# Reading the interface of a minibinder and a Pseudomonas response regulator

The target is a response regulator from a Pseudomonas two-component system. Its binding site spans two helical stretches and their neighbouring loops.

Target sequence: MNKVTRISIVDDDTSCRMALSSLVRSLGYEPCLFSCAEAFLASTELDSTDCLISDVHMPGIDGLELQRRLINRGRSIPVIFITAYPKELVRKRALAAGAVCFLAKPYNAQTLIDCIQRIVPMD

Starting minibinder, 84 residues: SRPEPRAGESDEEFRARVKREADYLLKIAYQVIDFLKREGKPAAQVRAAGYYYLGVLEVSYGVVNDEESKERLRELRRVIEEIN

In silico complex, binder last:
Amino acid sequence: MNKVTRISIVDDDTSCRMALSSLVRSLGYEPCLFSCAEAFLASTELDSTDCLISDVHMPGIDGLELQRRLINRGRSIPVIFITAYPKELVRKRALAAGAVCFLAKPYNAQTLIDCIQRIVPMD
Amino acid sequence: SRPEPRAGESDEEFRARVKREADYLLKIAYQVIDFLKREGKPAAQVRAAGYYYLGVLEVSYGVVNDEESKERLRELRRVIEEIN
């Protein structure tokens, strides 16, 4: 068992991105950081990402559009959304498209950890 | 990485934002430590996670550089060092 779980983080807010990075790394996973969805979509990380944590509301490609593009490319990357604007319609669309979790900012660390563990068990 | 001011942000606004963000990260740090303890992880592993957060927070709170922030760093270090 030599592979480290890789969790990609897409969030245009630097402080939010760094907080998620710190949490992911503290759990023993490898965070891969992106300030926009376009950078993630253009990266080689599409081939090696085990879990995507994404904001919803971002300039350019937003989180739901990012999810849609991943699906259209045949990617089955599990997605956790975290948003400052947790509108019910957006939540329903995200979950219906297969998102694992849809969380409000500010999030409780335990709630986010539980979501990650549904995707990538720690043990 | 060291926090940097945003365009048009005064020094006071910058430090206030960094403090608010650091306080949030500190809350997460305690939650992660508690989680790893509940999972029964070895004390050394729990301390390592704690020290990772402490390192990041030392940079952020160093920008803030007020007495409250220094006390928060000291308390986090104390909590980490008491993990057995």
């Amino acid at each position: 068992m030599n592979k480290v779980t890789r969790i990609s983080i897409v969030d245009d807010d630097t402080s939010c991105r760094m907080a998620l990075s710190s949490l992911v790394r503290s759990l023993g996973y490898e965070p891969c950081l992106f300030s926009c969805a376009e950078a993630f979509l253009a990266s080689t990380e599409l081939d090696s990402t085990d879990c995507l944590i994404s904001d919803v509301h971002m300039p350019g490609i937003d989180g739901l559009e990012l999810q849609r593009r991943l699906i259209n490319r045949g990617r089955s990357i599990p997605v956790i959304f975290i948003t400052a604007y947790p509108k019910e319609l957006v939540r329903k669309r995200a979950l219906a498209a297969g998102a694992v979790c849809f969380l409000a900012k500010p999030y409780n660390a335990q709630t986010l950890i539980d979501c990650i563990q549904r995707i990538v068990p720690m043990d | 990485s060291r926090p940097e001011p945003r365009a048009g942000e005064s020094d006071e606004e910058f430090r206030a934002r960094v403090k608010r963000e650091a306080d949030y990260l500190l809350k997460i740090a305690y939650q992660v430590i508690d989680f790893l303890k509940r999972e029964g992880k070895p004390a050394a592993q729990v301390r390592a996670a704690g020290y990772y957060y402490l390192g990041v927070l030392e940079v952020s709170y160093g920008v803030v550089n007020d007495e409250e922030s220094k006390e928060r760093l000291r308390e986090l270090r104390r909590v980490i060092e008491e993990i057995n």

The structures here are computed, so every effect on binding is a prediction, not a measurement. Each mutant is made from, and compared with, the best design so far, called the template.

## A49S

Problem: Binder Ala49, in helix 2, grazes target Ser26. Does serine improve or worsen binding?

Solution: It worsens predicted binding. No reliable pose emerges, so the cause is unclear.

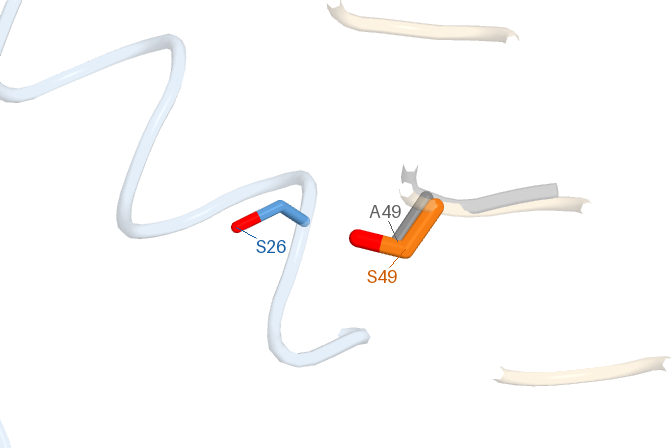
A49S near target Ser26, with the old side chain gray, the new one orange and target residues blue. Only one of the repeated predictions is pictured each time, with dashes for its possible hydrogen bonds; the description keeps to bonds found in a majority of the models.

## L36Q

Problem: Binder Leu36, in helix 1, only brushes target Ser26. Would glutamine give us a better binder?

Solution: No, a far worse one is predicted, with no dependable pose. Leucine's nonpolar bulk may support the binder's own fold.

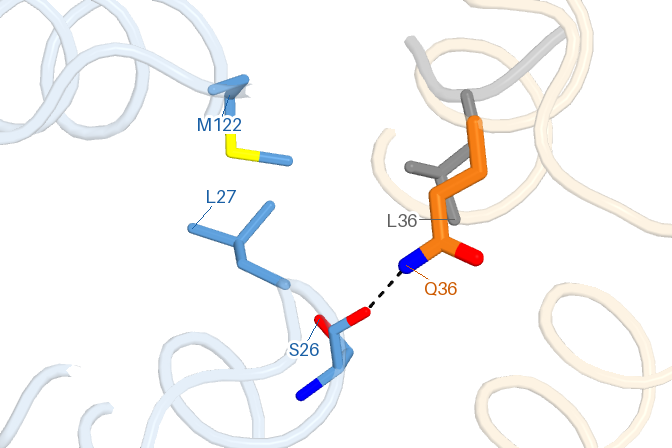
L36Q with target Ser26, Leu27 and Met122.

## L36K+E39D

Problem: The same leucine becomes lysine, and binder Glu39, in helix 1 with no lasting target contact, becomes aspartate. Would this make the binder better?

Solution: Probably not; it looks far worse and cannot be placed confidently. Both polar replacements for Leu36 accompany large losses, though E39D may contribute here.

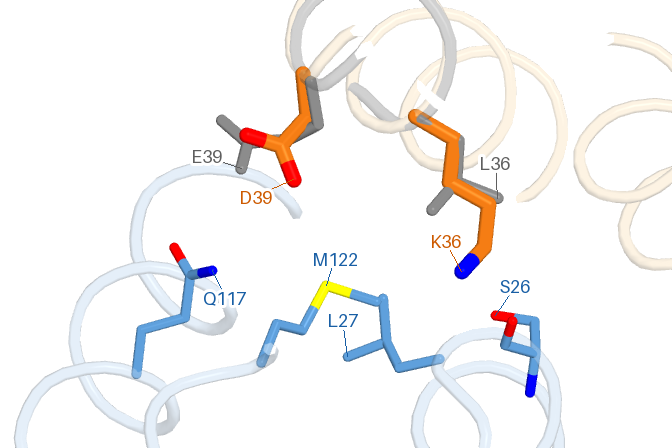
L36K+E39D laid onto the template's pose, with target Ser26, Leu27, Gln117 and Met122.

## F35M

Problem: Binder Phe35, in helix 1, rests against target Leu27, Ile113 and Met122. How would methionine alter engagement?

Solution: It greatly weakens modelled engagement. The pose is uncertain, but this hydrophobic patch may prefer a broad ring to a flexible chain.

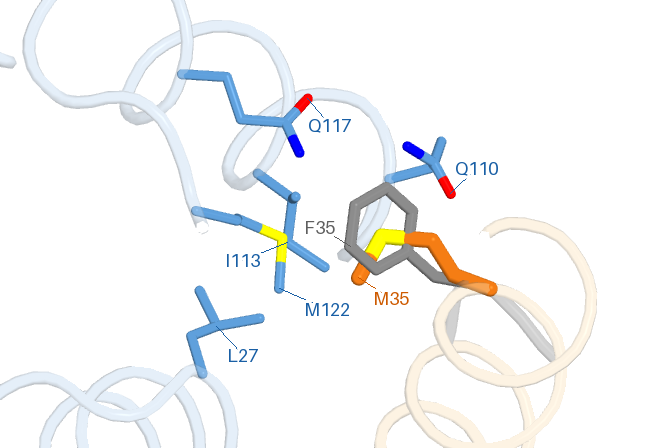
F35M with target Leu27, Gln110, Ile113, Gln117 and Met122.

## V32T

Problem: Binder Val32, in helix 1, meets target Leu23. Is threonine enhancing, neutral or detrimental for affinity?

Solution: Detrimental, in the prediction, and no trustworthy pose results. Threonine keeps valine's shape, but its hydroxyl is probably costly to bury against leucine.

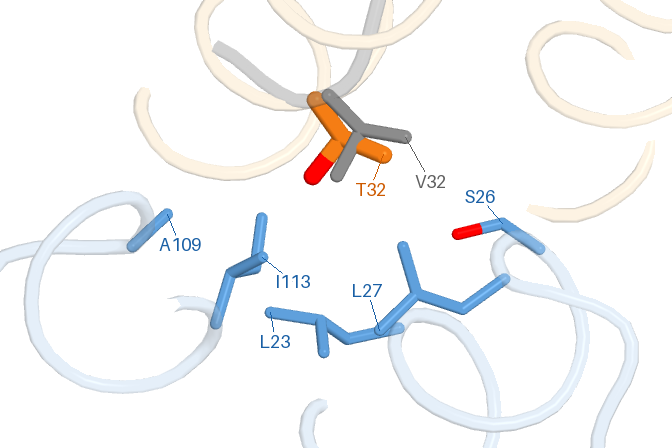
V32T with target Leu23, Ser26, Leu27, Ala109 and Ile113.

## R38Q

Problem: Binder Arg38, in helix 1, hydrogen-bonds to target Gln110. Does glutamine help or hurt binding?

Solution: It hurts computed binding and leaves the pose unsettled. Glutamine can form hydrogen bonds too, but may lack the reach.

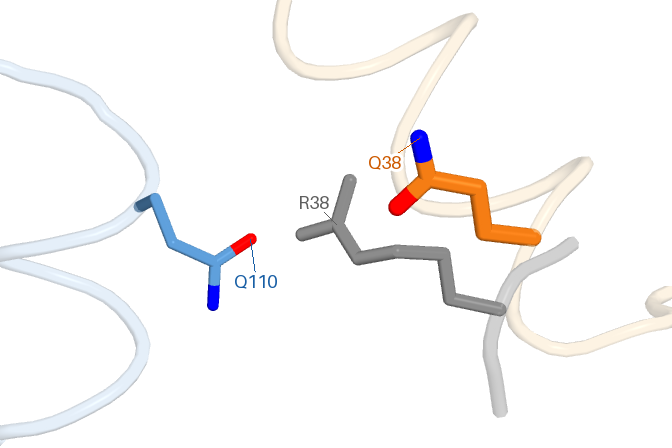
R38Q beside target Gln110.

## K41L

Problem: Binder Lys41, in a loop, lightly touches target Met122 and Asp123. Would ordering the leucine mutant get us a better binder?

Solution: No, we expect a much worse one. Without a reliable pose we can only guess that lysine suits an exposed spot near the target's acidic end.

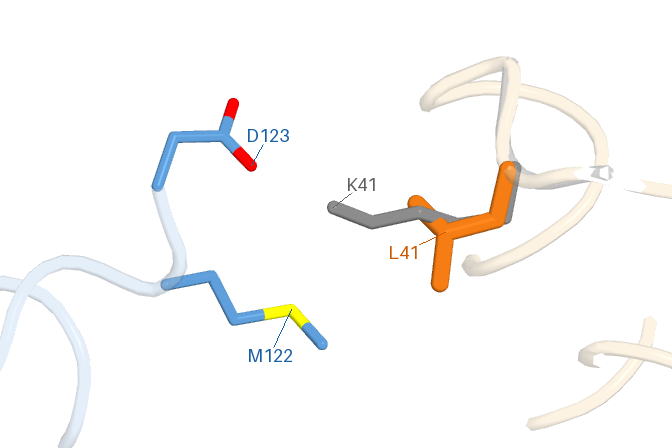
K41L laid onto the template's pose, with target Met122 and Asp123.

## Q31F

Problem: Binder Gln31, in helix 1, lies against target Ala109 and hydrogen-bonds to its backbone. Would phenylalanine improve the binder?

Solution: Probably not; it looks far worse, with no convincing placement. The ring cannot supply that hydrogen bond and may crowd the site.

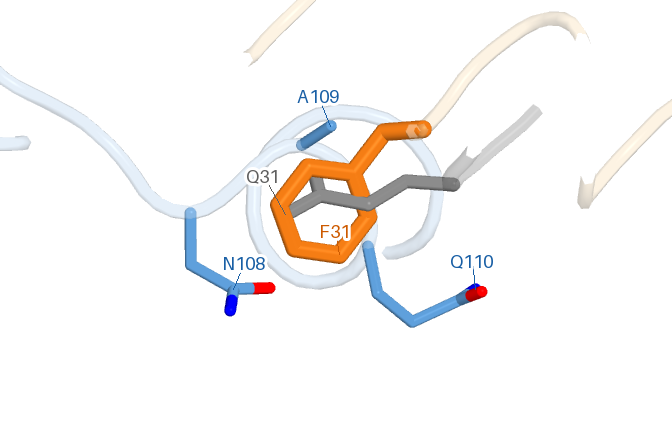
Q31F with target Asn108, Ala109 and Gln110.

## Y53F

Problem: Binder Tyr53, in helix 2, touches target Ser22 and hydrogen-bonds to the backbone of target Leu23. What does removing its hydroxyl do to engagement?

Solution: It greatly strengthens predicted engagement, and this mutant becomes the template. Phe53 nestles against target Ser22, Leu23 and Ser26, while binder Ala49 closes onto that last serine. The smaller side chain probably fits snugly enough to outweigh the lost bond.

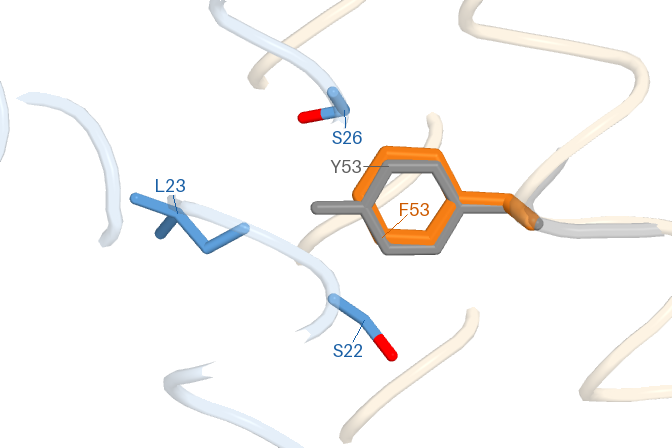
Y53F with target Ser22, Leu23 and Ser26.

## Q31I

Problem: Return to binder Gln31 and its bond to target Ala109. How would you classify isoleucine's effect on affinity?

Solution: Strongly detrimental, as computed, with no secure pose. A smaller nonpolar residue also loses, which points toward the missing hydrogen bond more than bulk alone.

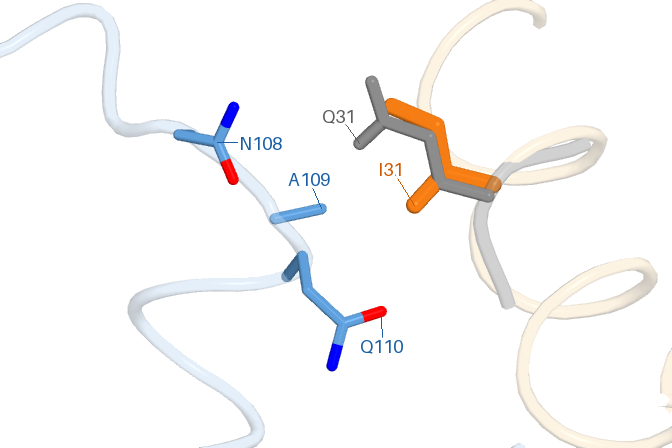
Q31I with target Asn108, Ala109 and Gln110.

## E21T

Problem: Binder Glu21, in helix 1, contacts and hydrogen-bonds to target Ser15. Does threonine improve or worsen binding?

Solution: It improves predicted binding greatly, giving a new template. Thr21 merely skims target Ser15 and Cys16, but binder Leu25, Tyr52 and Phe53 gain contacts with target Ser15, Ser22 and Ala19, respectively. Binder Tyr24 loses its bond to target Tyr107, and binder Phe35 leaves target Met122. Glu21 sits near target Asp13 in the starting design, so relief of charge repulsion is a plausible reason.

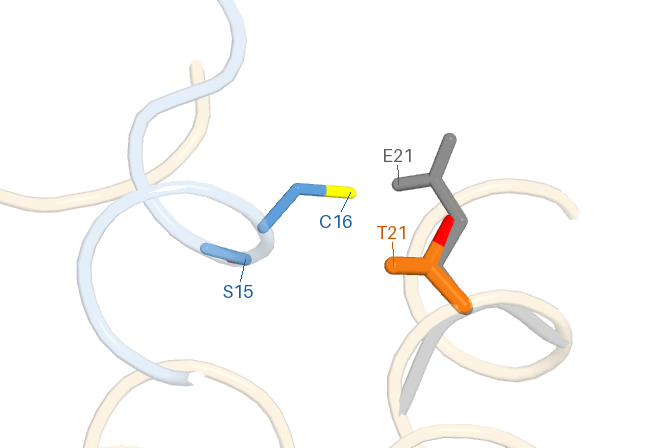
E21T, with the old binder laid onto the new pose, near target Ser15 and Cys16.

## Y24V

Problem: Binder Tyr24, in helix 1, leans on target Pro106. Would valine give a better binder?

Solution: No, a far worse one, by prediction. Val24 scarcely reaches the proline, and although binder Phe53 regains target Ser26, contacts with target Ser15, Ser22 and Gln110 are lost. Valine is probably too short to replace the ring.

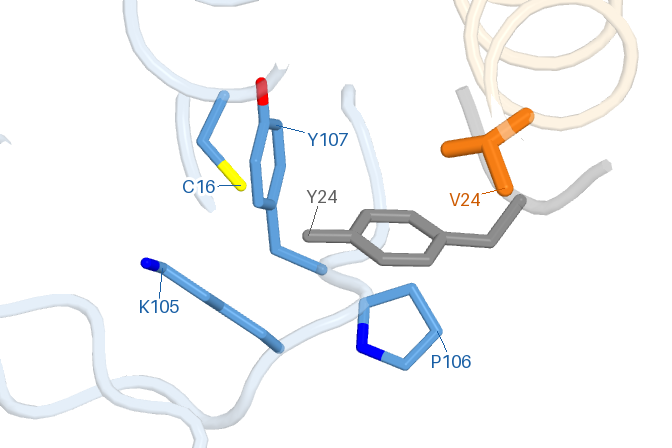
Y24V with target Cys16, Lys105, Pro106 and Tyr107.

## L25F

Problem: Binder Leu25, in helix 1, covers target Ser15 and Ala19. Would phenylalanine make the binder better?

Solution: Probably not; it looks about unchanged, so the template stays. Phe25 adds target Cys16. Other binder residues gain contacts with target Tyr107 and Met122 but lose them with Ser15 and Ala19, perhaps an even trade.

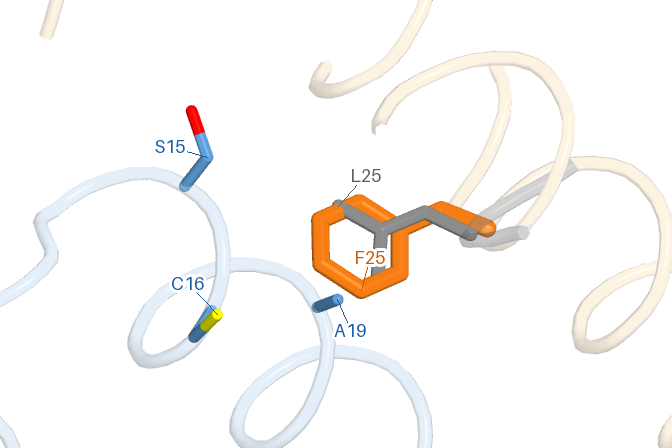
L25F with target Ser15, Cys16 and Ala19.

## Y24W+F53H

Problem: Binder Tyr24 meets target Pro106, and binder Phe53 meets target Ala19, Ser22 and Leu23. How would tryptophan and histidine, respectively, alter engagement?

Solution: They leave modelled engagement about the same and are not kept. Trp24 spreads across target Cys16, Lys105, Pro106 and Tyr107, bonding to the tyrosine's backbone. His53 trades target Ala19 for a hydrogen bond to Ser26. One change may offset the other, but neither is tried alone.

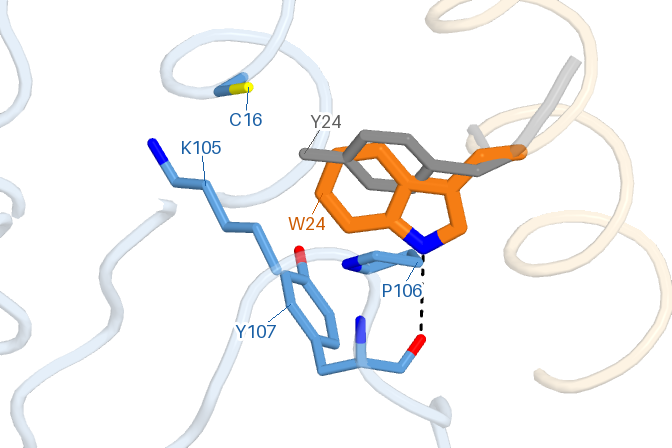
Y24W with target Cys16, Lys105, Pro106 and Tyr107.

## Q45W+Y52D

Problem: In binder helix 2, Gln45 grazes target Ser26. Binder Tyr52 lies along target Ser22, Arg25 and Ser26, with a backbone hydrogen bond to Ser22. Are tryptophan and aspartate together enhancing, neutral or detrimental?

Solution: Enhancing for predicted affinity, so both enter the template. Trp45 hydrogen-bonds to the backbone of target Ser26, which binder Leu36 now presses against. Asp52 touches and hydrogen-bonds to target Ser22 and forms a salt bridge with Arg25. Pairing opposite charges plausibly helps, but the credit cannot be divided between the changes.

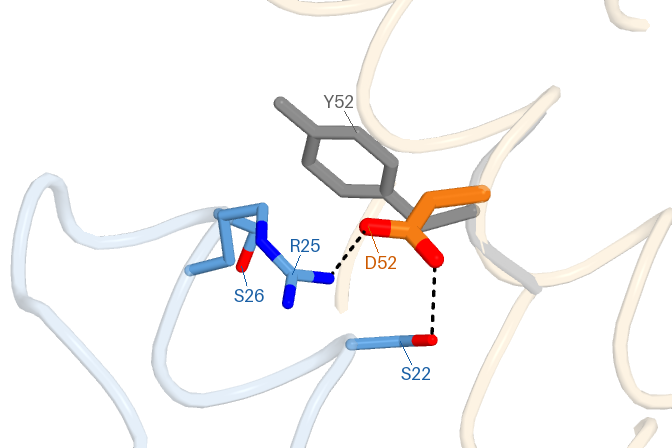
Y52D with target Ser22, Arg25 and Ser26.

## Q31E

Problem: Binder Gln31 still bonds to the backbone of target Ala109. Does glutamate improve or worsen binding?

Solution: Neither; the prediction is neutral, and glutamine stays. Glu31 preserves both the packing and the bond, probably because it offers an accepting oxygen at the same reach, which phenylalanine and isoleucine lack.

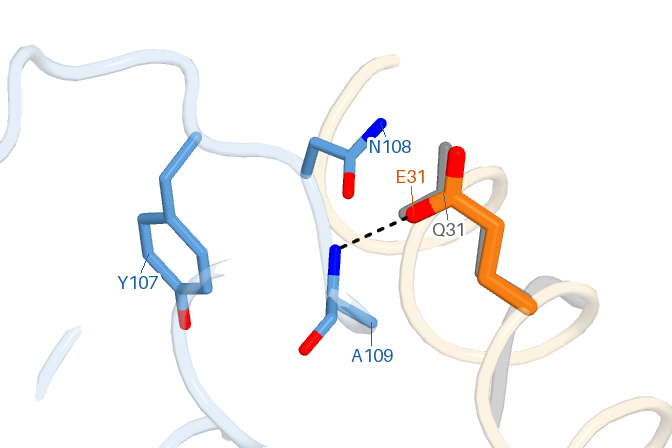
Q31E with target Tyr107, Asn108 and Ala109.

## Y24R+S60F

Problem: Binder Tyr24 now rests on target Pro106 and Tyr107, while binder Ser60, in helix 2, hydrogen-bonds to target Ser15. Would arginine and phenylalanine, respectively, give a better binder?

Solution: No, a much worse one is expected. Arg24 keeps only the proline, and Phe60 touches the serine without bonding. Packing elsewhere against target Ser15, Ala19 and Ser26 disappears. The lost ring, the replaced hydroxyl or both could be responsible.

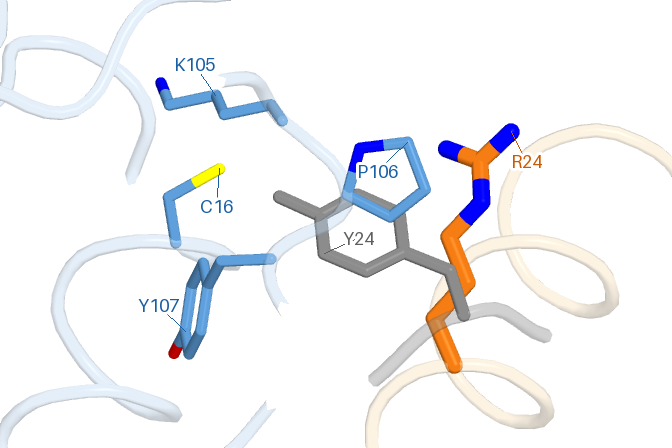
Y24R with target Cys16, Lys105, Pro106 and Tyr107.

## F35Y+W45D

Problem: Binder Phe35 contacts target Leu27, Gln110 and Ile113, and binder Trp45 bonds to target Ser26. Would tyrosine and aspartate, respectively, improve matters?

Solution: Probably not; the mutant looks equivalent, and the template stands. Tyr35 retains the packing and adds a hydrogen bond to target Gln117. Asp45 has no stable partner, and binder Ala49 loses target Ser26, so gains and losses may cancel.

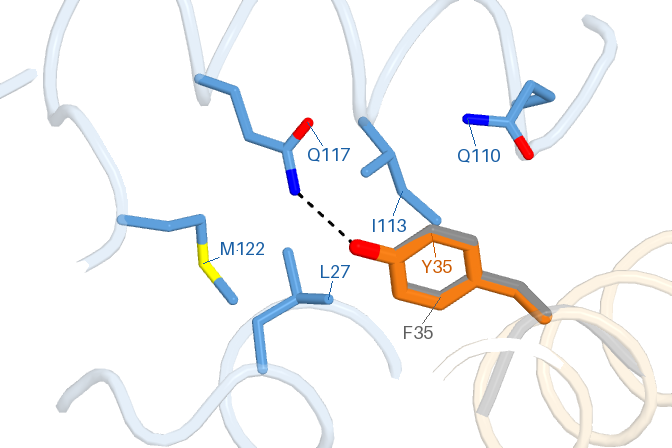
F35Y with target Leu27, Gln110, Ile113, Gln117 and Met122.

## What this target wants from a binder

The best design overall carries E21T+Q45W+Y52D+Y53F and is predicted to bind far better than the start, with a confidently modelled interface.

Its sequence: SRPEPRAGESDEEFRARVKRTADYLLKIAYQVIDFLKREGKPAAWVRAAGYDFLGVLEVSYGVVNDEESKERLRELRRVIEEIN

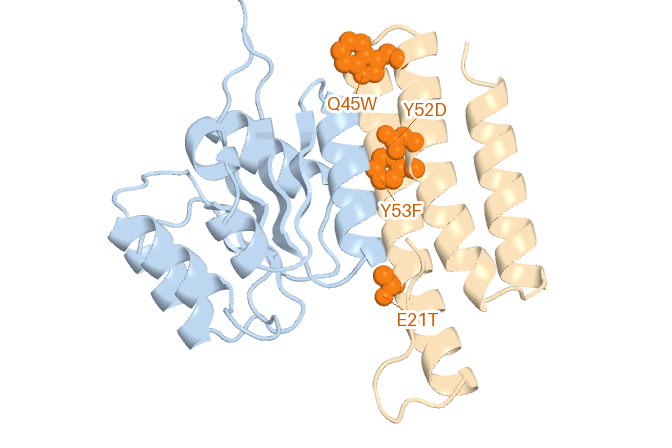
The final complex, with the target pale blue, the binder pale orange and side chains that differ from the start as orange spheres.

Along binder helix 1, the predictions favor aromatic rings at 24, against target Pro106 and Tyr107, and at 35, against target Leu27 and Ile113. Between them, nonpolar Leu25, Ile28 and Val32 meet target Ala19, Tyr107 and Leu23. Glutamine or glutamate at 31 holds the backbone of target Ala109, and arginine at 38 reaches target Gln110.

Along helix 2, they favor phenylalanine over tyrosine at 53, with Trp45 and Asp52 together addressing target Ser22, Arg25 and Ser26. Binder Val56 and Ser60 meet target Met18 and Ser15.

The predictions argue against glutamate at binder position 21, nonpolar residues at 31, polar ones at 32, 36 or 49, and giving up the rings at 24 or 35. They also favor keeping binder Leu36 and Lys41, a reminder that a faint contact does not make a residue safe to replace.